Q: The target is a predicted Fe-Mo cluster-binding protein of the NifX family, from Eubacteriales.

Its sequence is: MDKKEDEKYLVAVATSDGILVDNHFGRAKTFYIYQIENDFDIKEVEYRNVSAVCEGGSHDTEKLIENIKNLSDCRYLLVSKIGDVALNIAKSYGITPIEIPGKIEDSIEELIKFKKIQDLFR

The starting nanobody, numbered sequentially along the chain, is: EVQVVESGGGLVQPGGSLRLSCAASGFPSTDSVEYFGWYRQAPGNQHERVAIILSLGFTDYPDSVKGRFTISRDNAKNTGYLQMNSLKSEDTAVYYCAAVLPSDLGIPYWGQGTQVTVSS

Predicted structure:
């Protein structure tokens, strides 16, 4: 049967208020998790609390990896800023970080456009 | 009719810089370009995405050019730009601009290409 395959994926959003993509990844304490289905059905499904990576000084790399592992079920990670080390680690776990501050709904809509546009160029 | 025109290519020495322009025109005045992308193709190679910029300012670059190339846009002119610094011989290619409109997210409009040659 010609049933279209459903596409579901999770997007983690670094946000302090649930409204704006406003956190640097290293300072984020909460990630809001959104499920995107068929590139238009957007649901907020949970919150995940983490310890900020910049606490405790010299052990940042181990905490950084732990926080990224806790997001490894997410395909995309929306932040206002992310450092090169965190970016590379996230990519190694199959997460695509995107620096896209703004209203969460606008930023998710832009992500969906980005995904569609990438599909046009093989 | 929608048109995309690249300019700014040329011959440059290694370590040099070029700025490419991509002018998009021929669409309703109330539309703006949703997406500018720069792609390149060297002889014998597949097309490689070099830079993209979306309407909210999201940008993405492959590792091969990250830190050296910067995409930008002037929405008032419907023009995208690629600033290429620290050019290397492996950057030699034809550079193509692609533009996507909000009403035609499934249809990229390509320019003719502009040659960039980096040689000593």

A: All structures and binding outcomes here are computed predictions, not measurements.

Q: The first step changes binder tyrosine 35 to phenylalanine, leucine 54 to lysine and serine 55 to lysine. The start has no reliable pose, so their original contacts are unknown. These replacements would impair predicted recognition of the target. True?

A: True, predicted recognition is impaired. The variant has no reliable pose either, so contacts cannot explain why. The start remains the current lead.

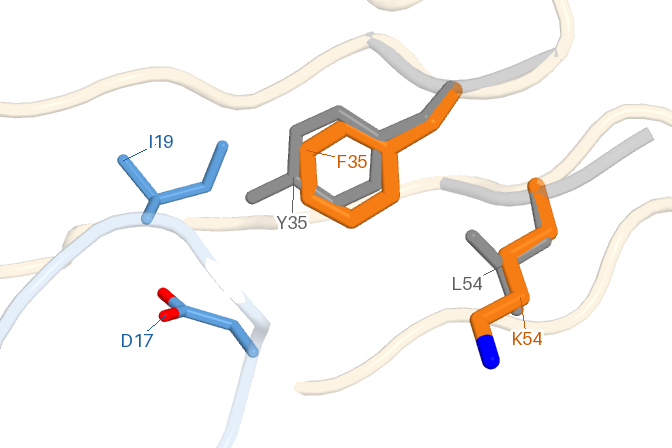
Tyrosine 35 to phenylalanine and leucine 54 to lysine near target Asp17 and Ile19, with the old binder overlaid on the new pose, old side chains gray, new ones orange and target residues blue. These views use one predicted model apiece and draw its polar contacts as dashes; the text counts only contacts that most of the models share.

Q: How does binder leucine 56 to lysine fare, again with no known contacts beforehand?

A: It fares better in the prediction and becomes the current lead. A credible pose appears, with binder Lys56 against target Glu110. A positive side chain plausibly suits that acidic neighbor.

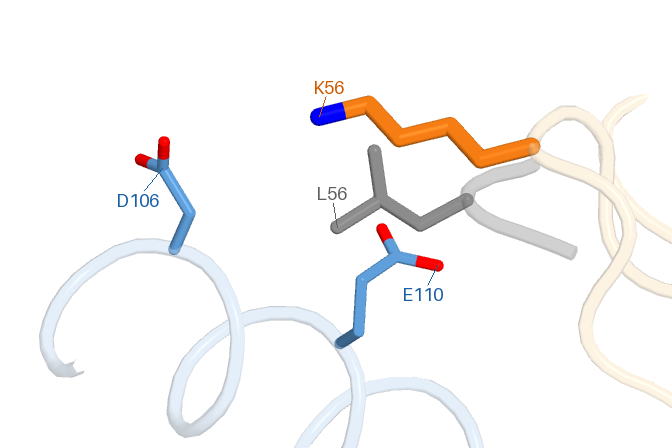
Leucine 56 to lysine, with target Asp106 and Glu110.

Q: Binder Val100 rests on target Ile117. What is the expected effect of valine 100 to phenylalanine?

A: It is expected to diminish binding greatly. The pose becomes uncertain, perhaps because the ring is too bulky for the space beside that helix.

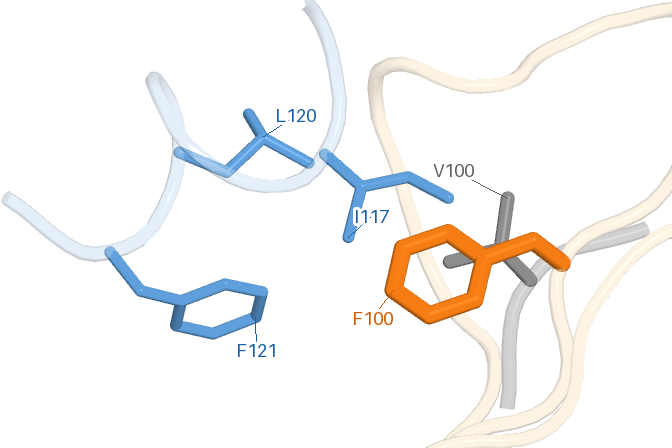
Valine 100 to phenylalanine, with target Ile117, Leu120 and Phe121.

Q: Binder Ile52, Leu54 and Asp60 all lie against target Phe114. Would isoleucine 52 to asparagine, leucine 54 to tryptophan and aspartate 60 to tryptophan improve on the current lead?

A: No, the prediction is a large setback, with no dependable pose. The fit around target Phe114 may be disrupted, but no single replacement can be blamed.

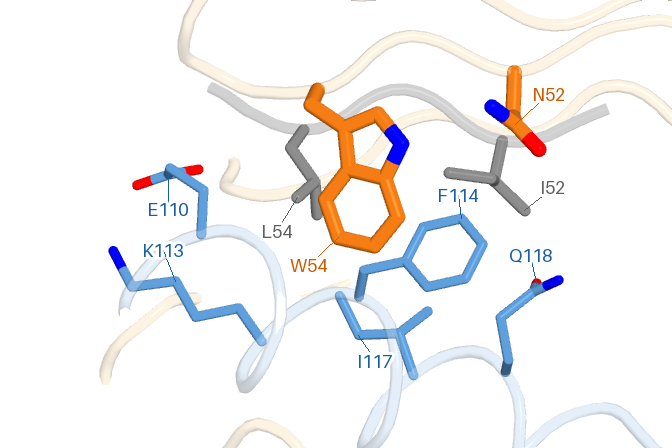
Leucine 54 to tryptophan and isoleucine 52 to asparagine, with target Glu110, Lys113, Phe114 and Ile117.

Q: Binder Phe58 contacts target Ile98 and Phe114. How does predicted affinity change with phenylalanine 58 to tryptophan?

A: Predicted affinity falls sharply, and the binder can no longer be placed reliably. The larger ring may not fit among its present neighbors.

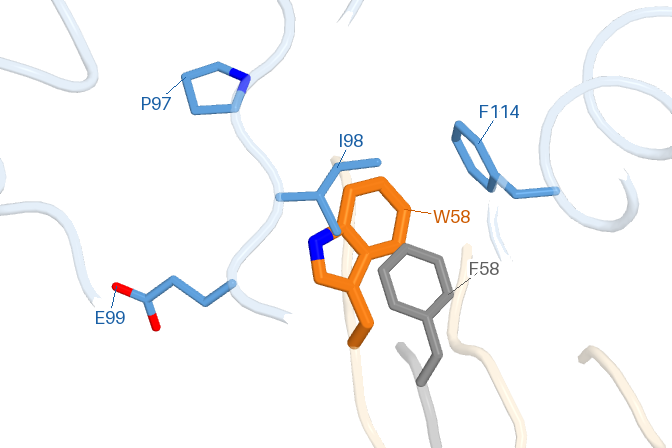
Phenylalanine 58 to tryptophan, with target Pro97, Ile98, Glu99 and Phe114.

Q: In the binder's CDR3 loop, Val100 meets target Ile117, Pro102 has no stable partner and Gly106 grazes target Leu120. Would valine 100 to isoleucine, proline 102 to glutamate and glycine 106 to serine compromise the hold?

A: Unlikely; the modelled hold tightens, making this the current lead. These positions keep the same contacts, while binder Leu54 eases away from target Phe114. Isoleucine may fill space that phenylalanine overfills, but the replacements come together and the contacts do not explain the gain.

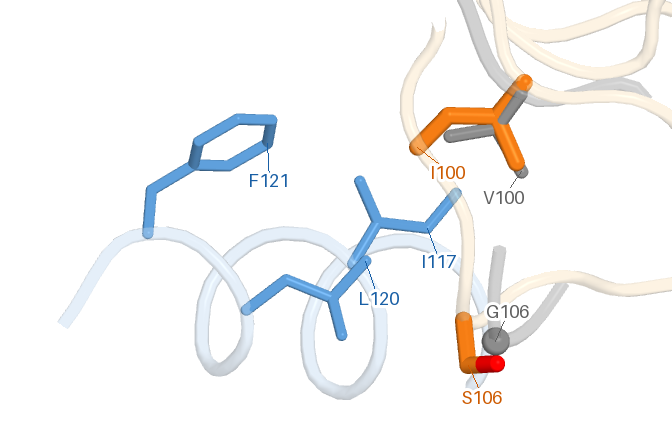
Valine 100 to isoleucine and glycine 106 to serine, with target Ile117, Leu120 and Phe121.

Q: Binder Leu54 lightly touches target Glu110, Lys113, Phe114 and Ile117. Binder Ile100 sits on target Ile117, and binder Leu105 skims target Lys113, Lys116, Ile117 and Leu120. Changing leucine 54 to glutamine, isoleucine 100 to valine and leucine 105 to arginine would impair recognition. True?

A: True, predicted recognition is severely impaired and no clear pose remains. Lost nonpolar surface, or arginine near the target's lysines, could be responsible.

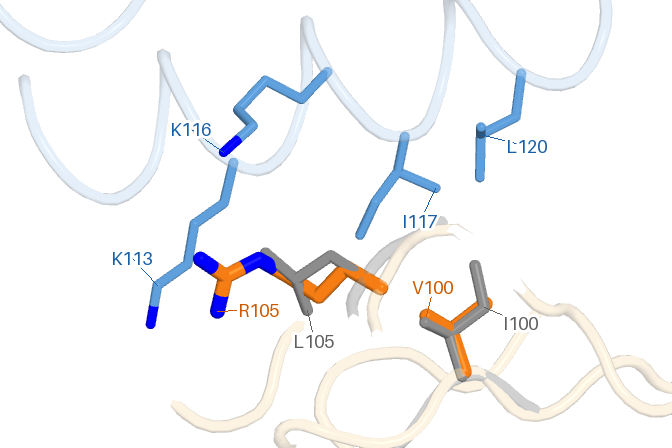
Leucine 105 to arginine and isoleucine 100 to valine, overlaid on the earlier pose, with target Lys113, Lys116, Ile117 and Leu120.

Q: Given those glancing contacts of binder Leu105, how does leucine 105 to methionine fare?

A: It is predicted to fare about equally, so the current lead keeps leucine. Methionine settles against target Lys113 and Ile117, suggesting that closer contact here need not bring a benefit.

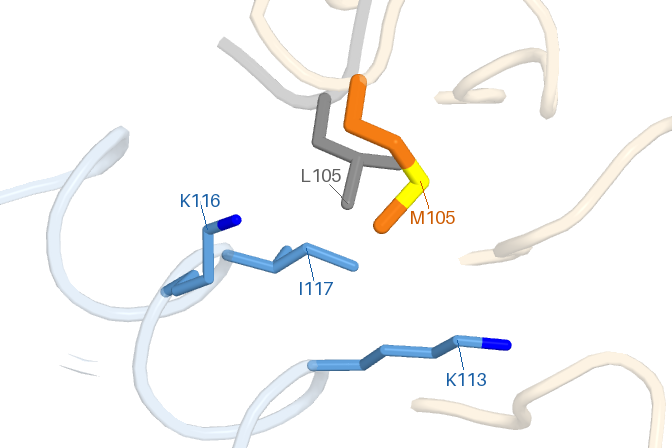
Leucine 105 to methionine, with target Lys113, Lys116 and Ile117.

Q: Binder Leu54 only brushes the target helix around Lys113 and Phe114. What is expected from leucine 54 to lysine alone?

A: Binding is expected to diminish greatly, and the pose is no longer trustworthy. A positive charge may be poorly tolerated beside target Lys113 and the nonpolar Phe114 and Ile117, even with Glu110 nearby.

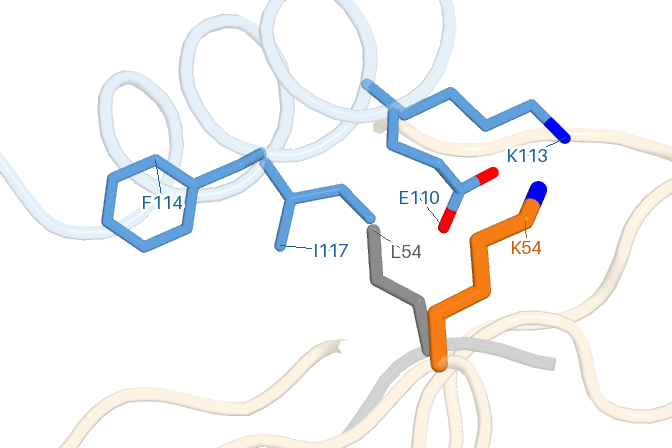
Leucine 54 to lysine, overlaid on the earlier pose, with target Glu110, Lys113, Phe114 and Ile117.

Q: Binder Tyr35, in CDR1, leans on target Ile117. Would tyrosine 35 to leucine be an improvement?

A: No, it is a predicted setback. Leucine still reaches target Ile117, but a broad aromatic ring probably covers this nonpolar surface better.

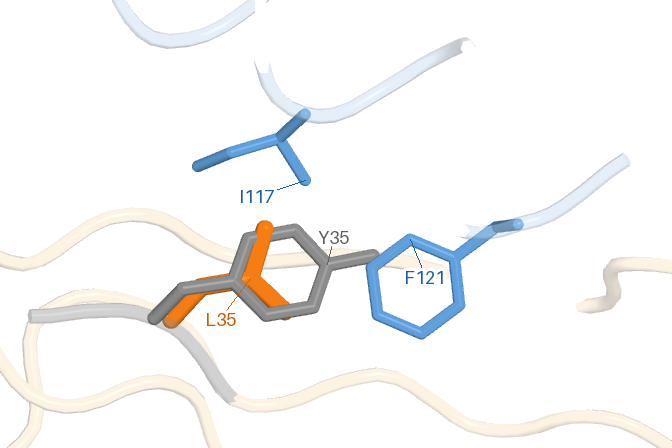
Tyrosine 35 to leucine, with target Ile117 and Phe121.

Q: Binder Thr30 has no lasting target contact, and binder Lys56 lies against target Glu110. What happens to predicted affinity with threonine 30 to serine and lysine 56 to phenylalanine?

A: Predicted affinity rises, and this becomes the current lead. Binder Ser30 stays unengaged, while Phe56 spans target Ile98, Ile100 and Glu110. Binder Leu54 closes back onto target Phe114, and salt bridges link binder Asp60 to target Lys91 and binder Glu102 to target Lys113. Binder Glu34 gives up its packing and bridge with Lys113, and binder Phe58 leaves target Ile100. The new ring's reach onto the isoleucines is the likelier cause, though it is not tested alone.

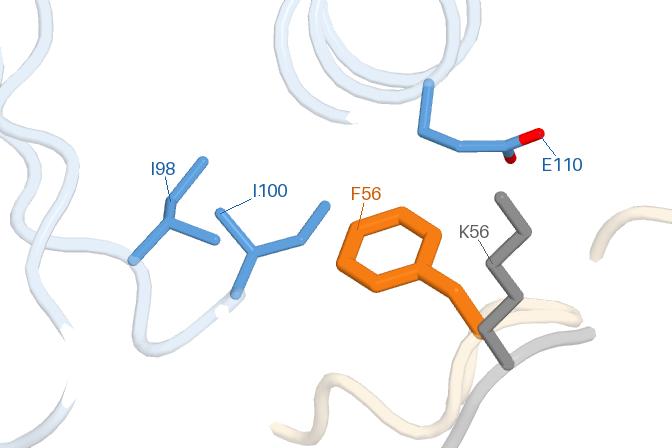
Lysine 56 to phenylalanine, the old binder overlaid on the new pose, with target Ile98, Ile100 and Glu110.

Q: Binder Phe58 touches target Ile98 and Phe114. Would phenylalanine 58 to leucine compromise the hold?

A: Yes, the modelled hold weakens. Leucine keeps both partners, but binder Phe56 loses target Ile98, and the bridge from binder Asp60 to target Lys91 opens. A ring at 58 may help position the surrounding CDR2 loop.

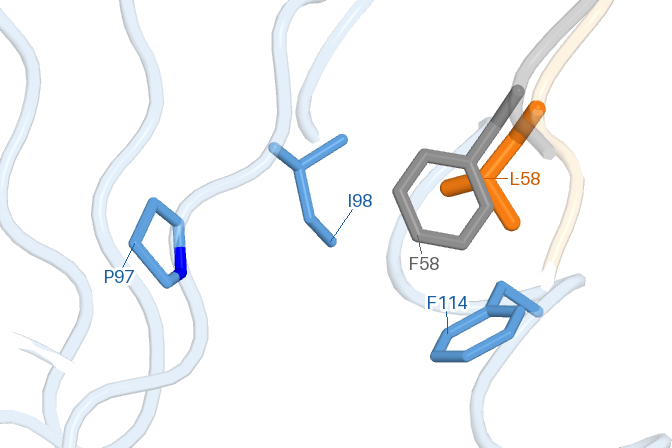
Phenylalanine 58 to leucine, with target Pro97, Ile98 and Phe114.

Q: Binder Asp31 has no regular partner, Phe56 covers target Ile98, Ile100 and Glu110, and binder Glu102 pairs with target Lys113. Changing aspartate 31 to glutamate, phenylalanine 56 to lysine and glutamate 102 to serine would impair recognition. True?

A: True, predicted recognition suffers. Binder Lys56 retains only target Glu110, while binder Glu31 and Ser102 make no stable contact. Target Lys113 returns to binder Glu34 and loses binder Leu105, and the binder's Asp60 bridge disappears. Lost packing and lost charge pairing may both contribute.

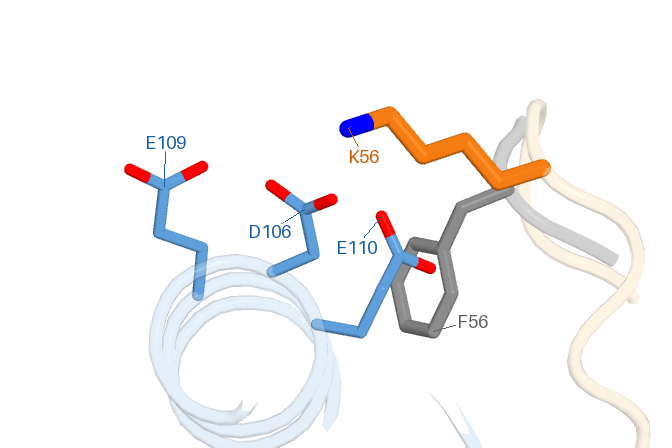
Phenylalanine 56 to lysine, the old binder overlaid on the new pose, with target Asp106, Glu109 and Glu110.

Q: With binder Phe56 on target Ile98, Ile100 and Glu110, would phenylalanine 56 to isoleucine improve the current lead?

A: No, it is a large predicted setback. Isoleucine keeps target Ile100 and Glu110 but misses Ile98, and binder Asp60 loses its bridge. Since leucine also does worse than lysine here in the starting background, nonpolar character alone seems insufficient; shape and reach probably matter.

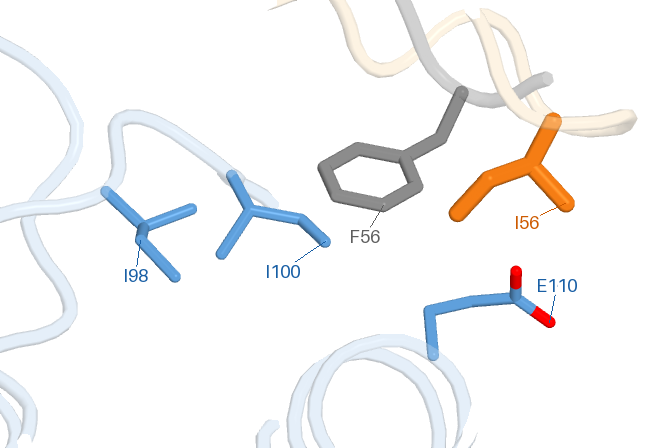
Phenylalanine 56 to isoleucine, with target Ile98, Ile100 and Glu110.

Q: Binder Asp31 makes no persistent contact. How does predicted affinity respond to aspartate 31 to glutamate alone?

A: Predicted affinity holds steady, and the current lead stands. Glutamate finds no partner either, which suggests that the earlier loss involving it comes from binder position 56, 102 or both.

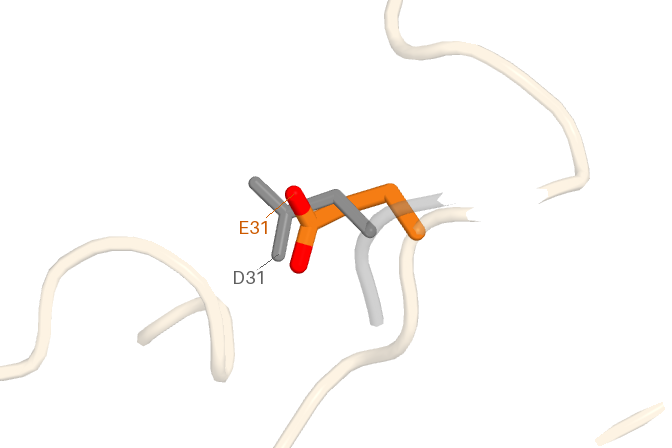
Aspartate 31 to glutamate, with no target residue close enough to draw.

Q: Binder Ser55 just reaches target Glu110. Would serine 55 to asparagine compromise the hold?

A: Unlikely; the computed hold stays about the same, and serine is kept. Asparagine loses that faint contact, so it probably contributes little.

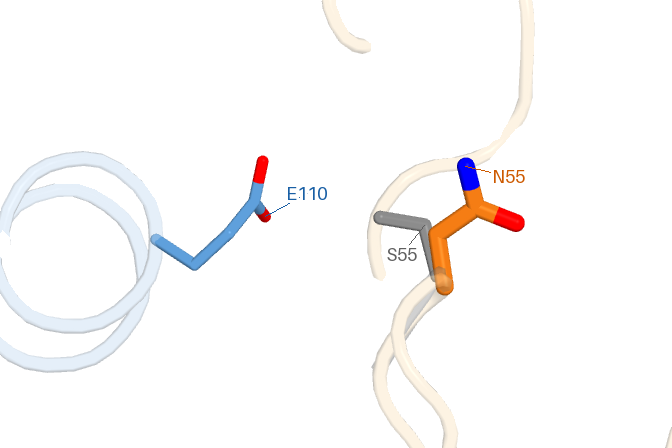
Serine 55 to asparagine, with target Glu110.

Q: Binder Ser106 grazes target Leu120. Serine 106 to tryptophan would impair recognition. True?

A: True, recognition is predicted to worsen. Tryptophan still only grazes target Leu120, so its bulk adds no packing. The contacts do not explain the loss itself.

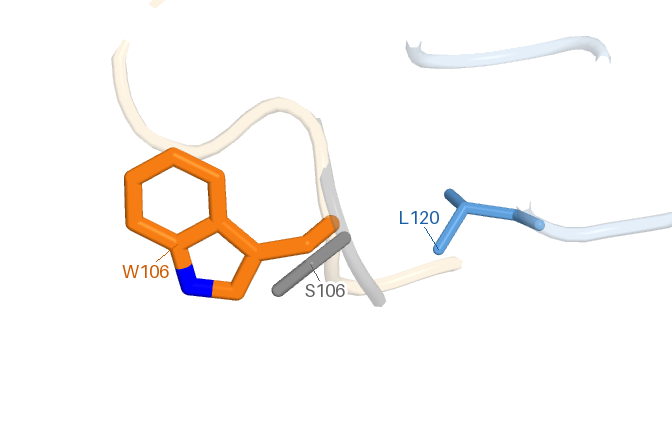
Serine 106 to tryptophan, with target Leu120.

Q: Binder Val33 has no stable contact, Ile52 brushes target Phe114, and binder Phe58 rests on target Ile98 and Phe114. How does a variant with valine 33 to isoleucine, isoleucine 52 to leucine and phenylalanine 58 to tryptophan fare?

A: It fares better in the prediction and becomes the current lead. Binder Ile33 remains unengaged, Leu52 presses on target Phe114, and binder Trp58 covers target Thr96, Ile98 and Phe114. Binder Glu34 also regains packing against target Lys113. Tryptophan 58 alone is strongly unfavorable in an earlier lead, so its effect seems to depend on its surroundings, perhaps binder Leu52 or Phe56. No single replacement can take the credit.

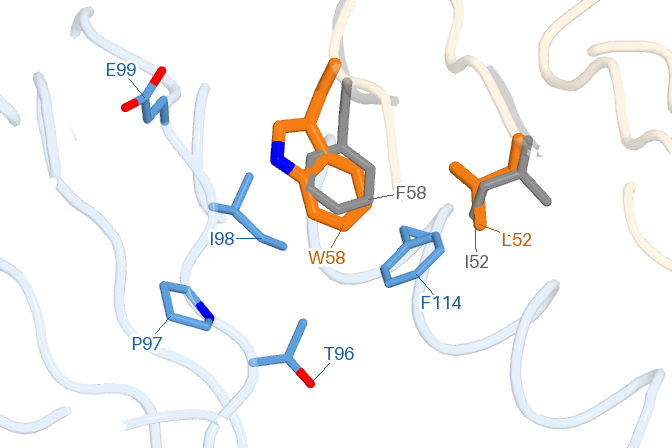
Phenylalanine 58 to tryptophan and isoleucine 52 to leucine, with target Thr96, Pro97, Ile98, Glu99 and Phe114.

Q: Which design is best overall?

A: That last variant, which is predicted to be far better than the start and has a confidently modelled interface. It carries the new residues Ser30, Ile33, Leu52, Phe56, Trp58, Ile100, Glu102 and Ser106.

Its sequence is: EVQVVESGGGLVQPGGSLRLSCAASGFPSSDSIEYFGWYRQAPGNQHERVALILSFGWTDYPDSVKGRFTISRDNAKNTGYLQMNSLKSEDTAVYYCAAILESDLSIPYWGQGTQVTVSS

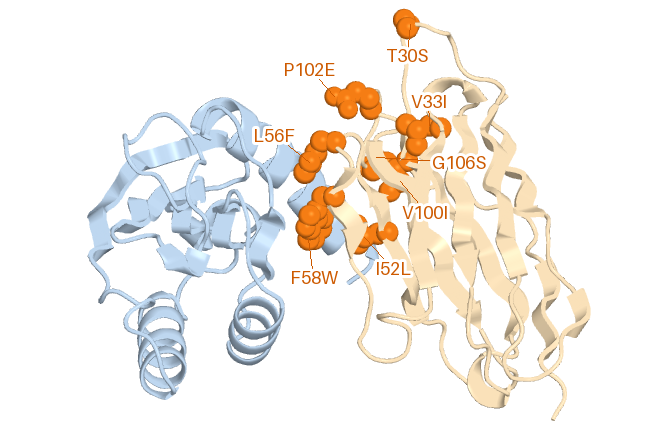
The whole final complex, with the target pale blue, the binder pale orange and side chains that differ from the start as orange spheres.

Q: What does this target want from a binder?

A: The predictions favor well-fitted nonpolar cover over two neighboring patches. On the first, formed by target Thr96, Ile98, Ile100 and Phe114, they favor aromatic rings at binder positions 56 and 58, alongside leucines at 52 and 54. On the second, the helical surface of target Ile117, Leu120 and Phe121, they favor binder Tyr35 and a moderately sized branched residue at 100, supported by binder Pro108 and the framework's Tyr39 and Trp110. Acidic residues complete the modelled interface, with binder Asp60 pairing with target Lys91 and binder Glu102 with target Lys113.

In the binder, the predictions disfavor lysine at 54, phenylalanine at 100, tryptophan at 106, and trading the rings at 35, 56 or 58 for smaller aliphatic side chains. Conservative replacements at 31, 55 and 105 make little difference, and tryptophan at 58 is favored only in company with other changes.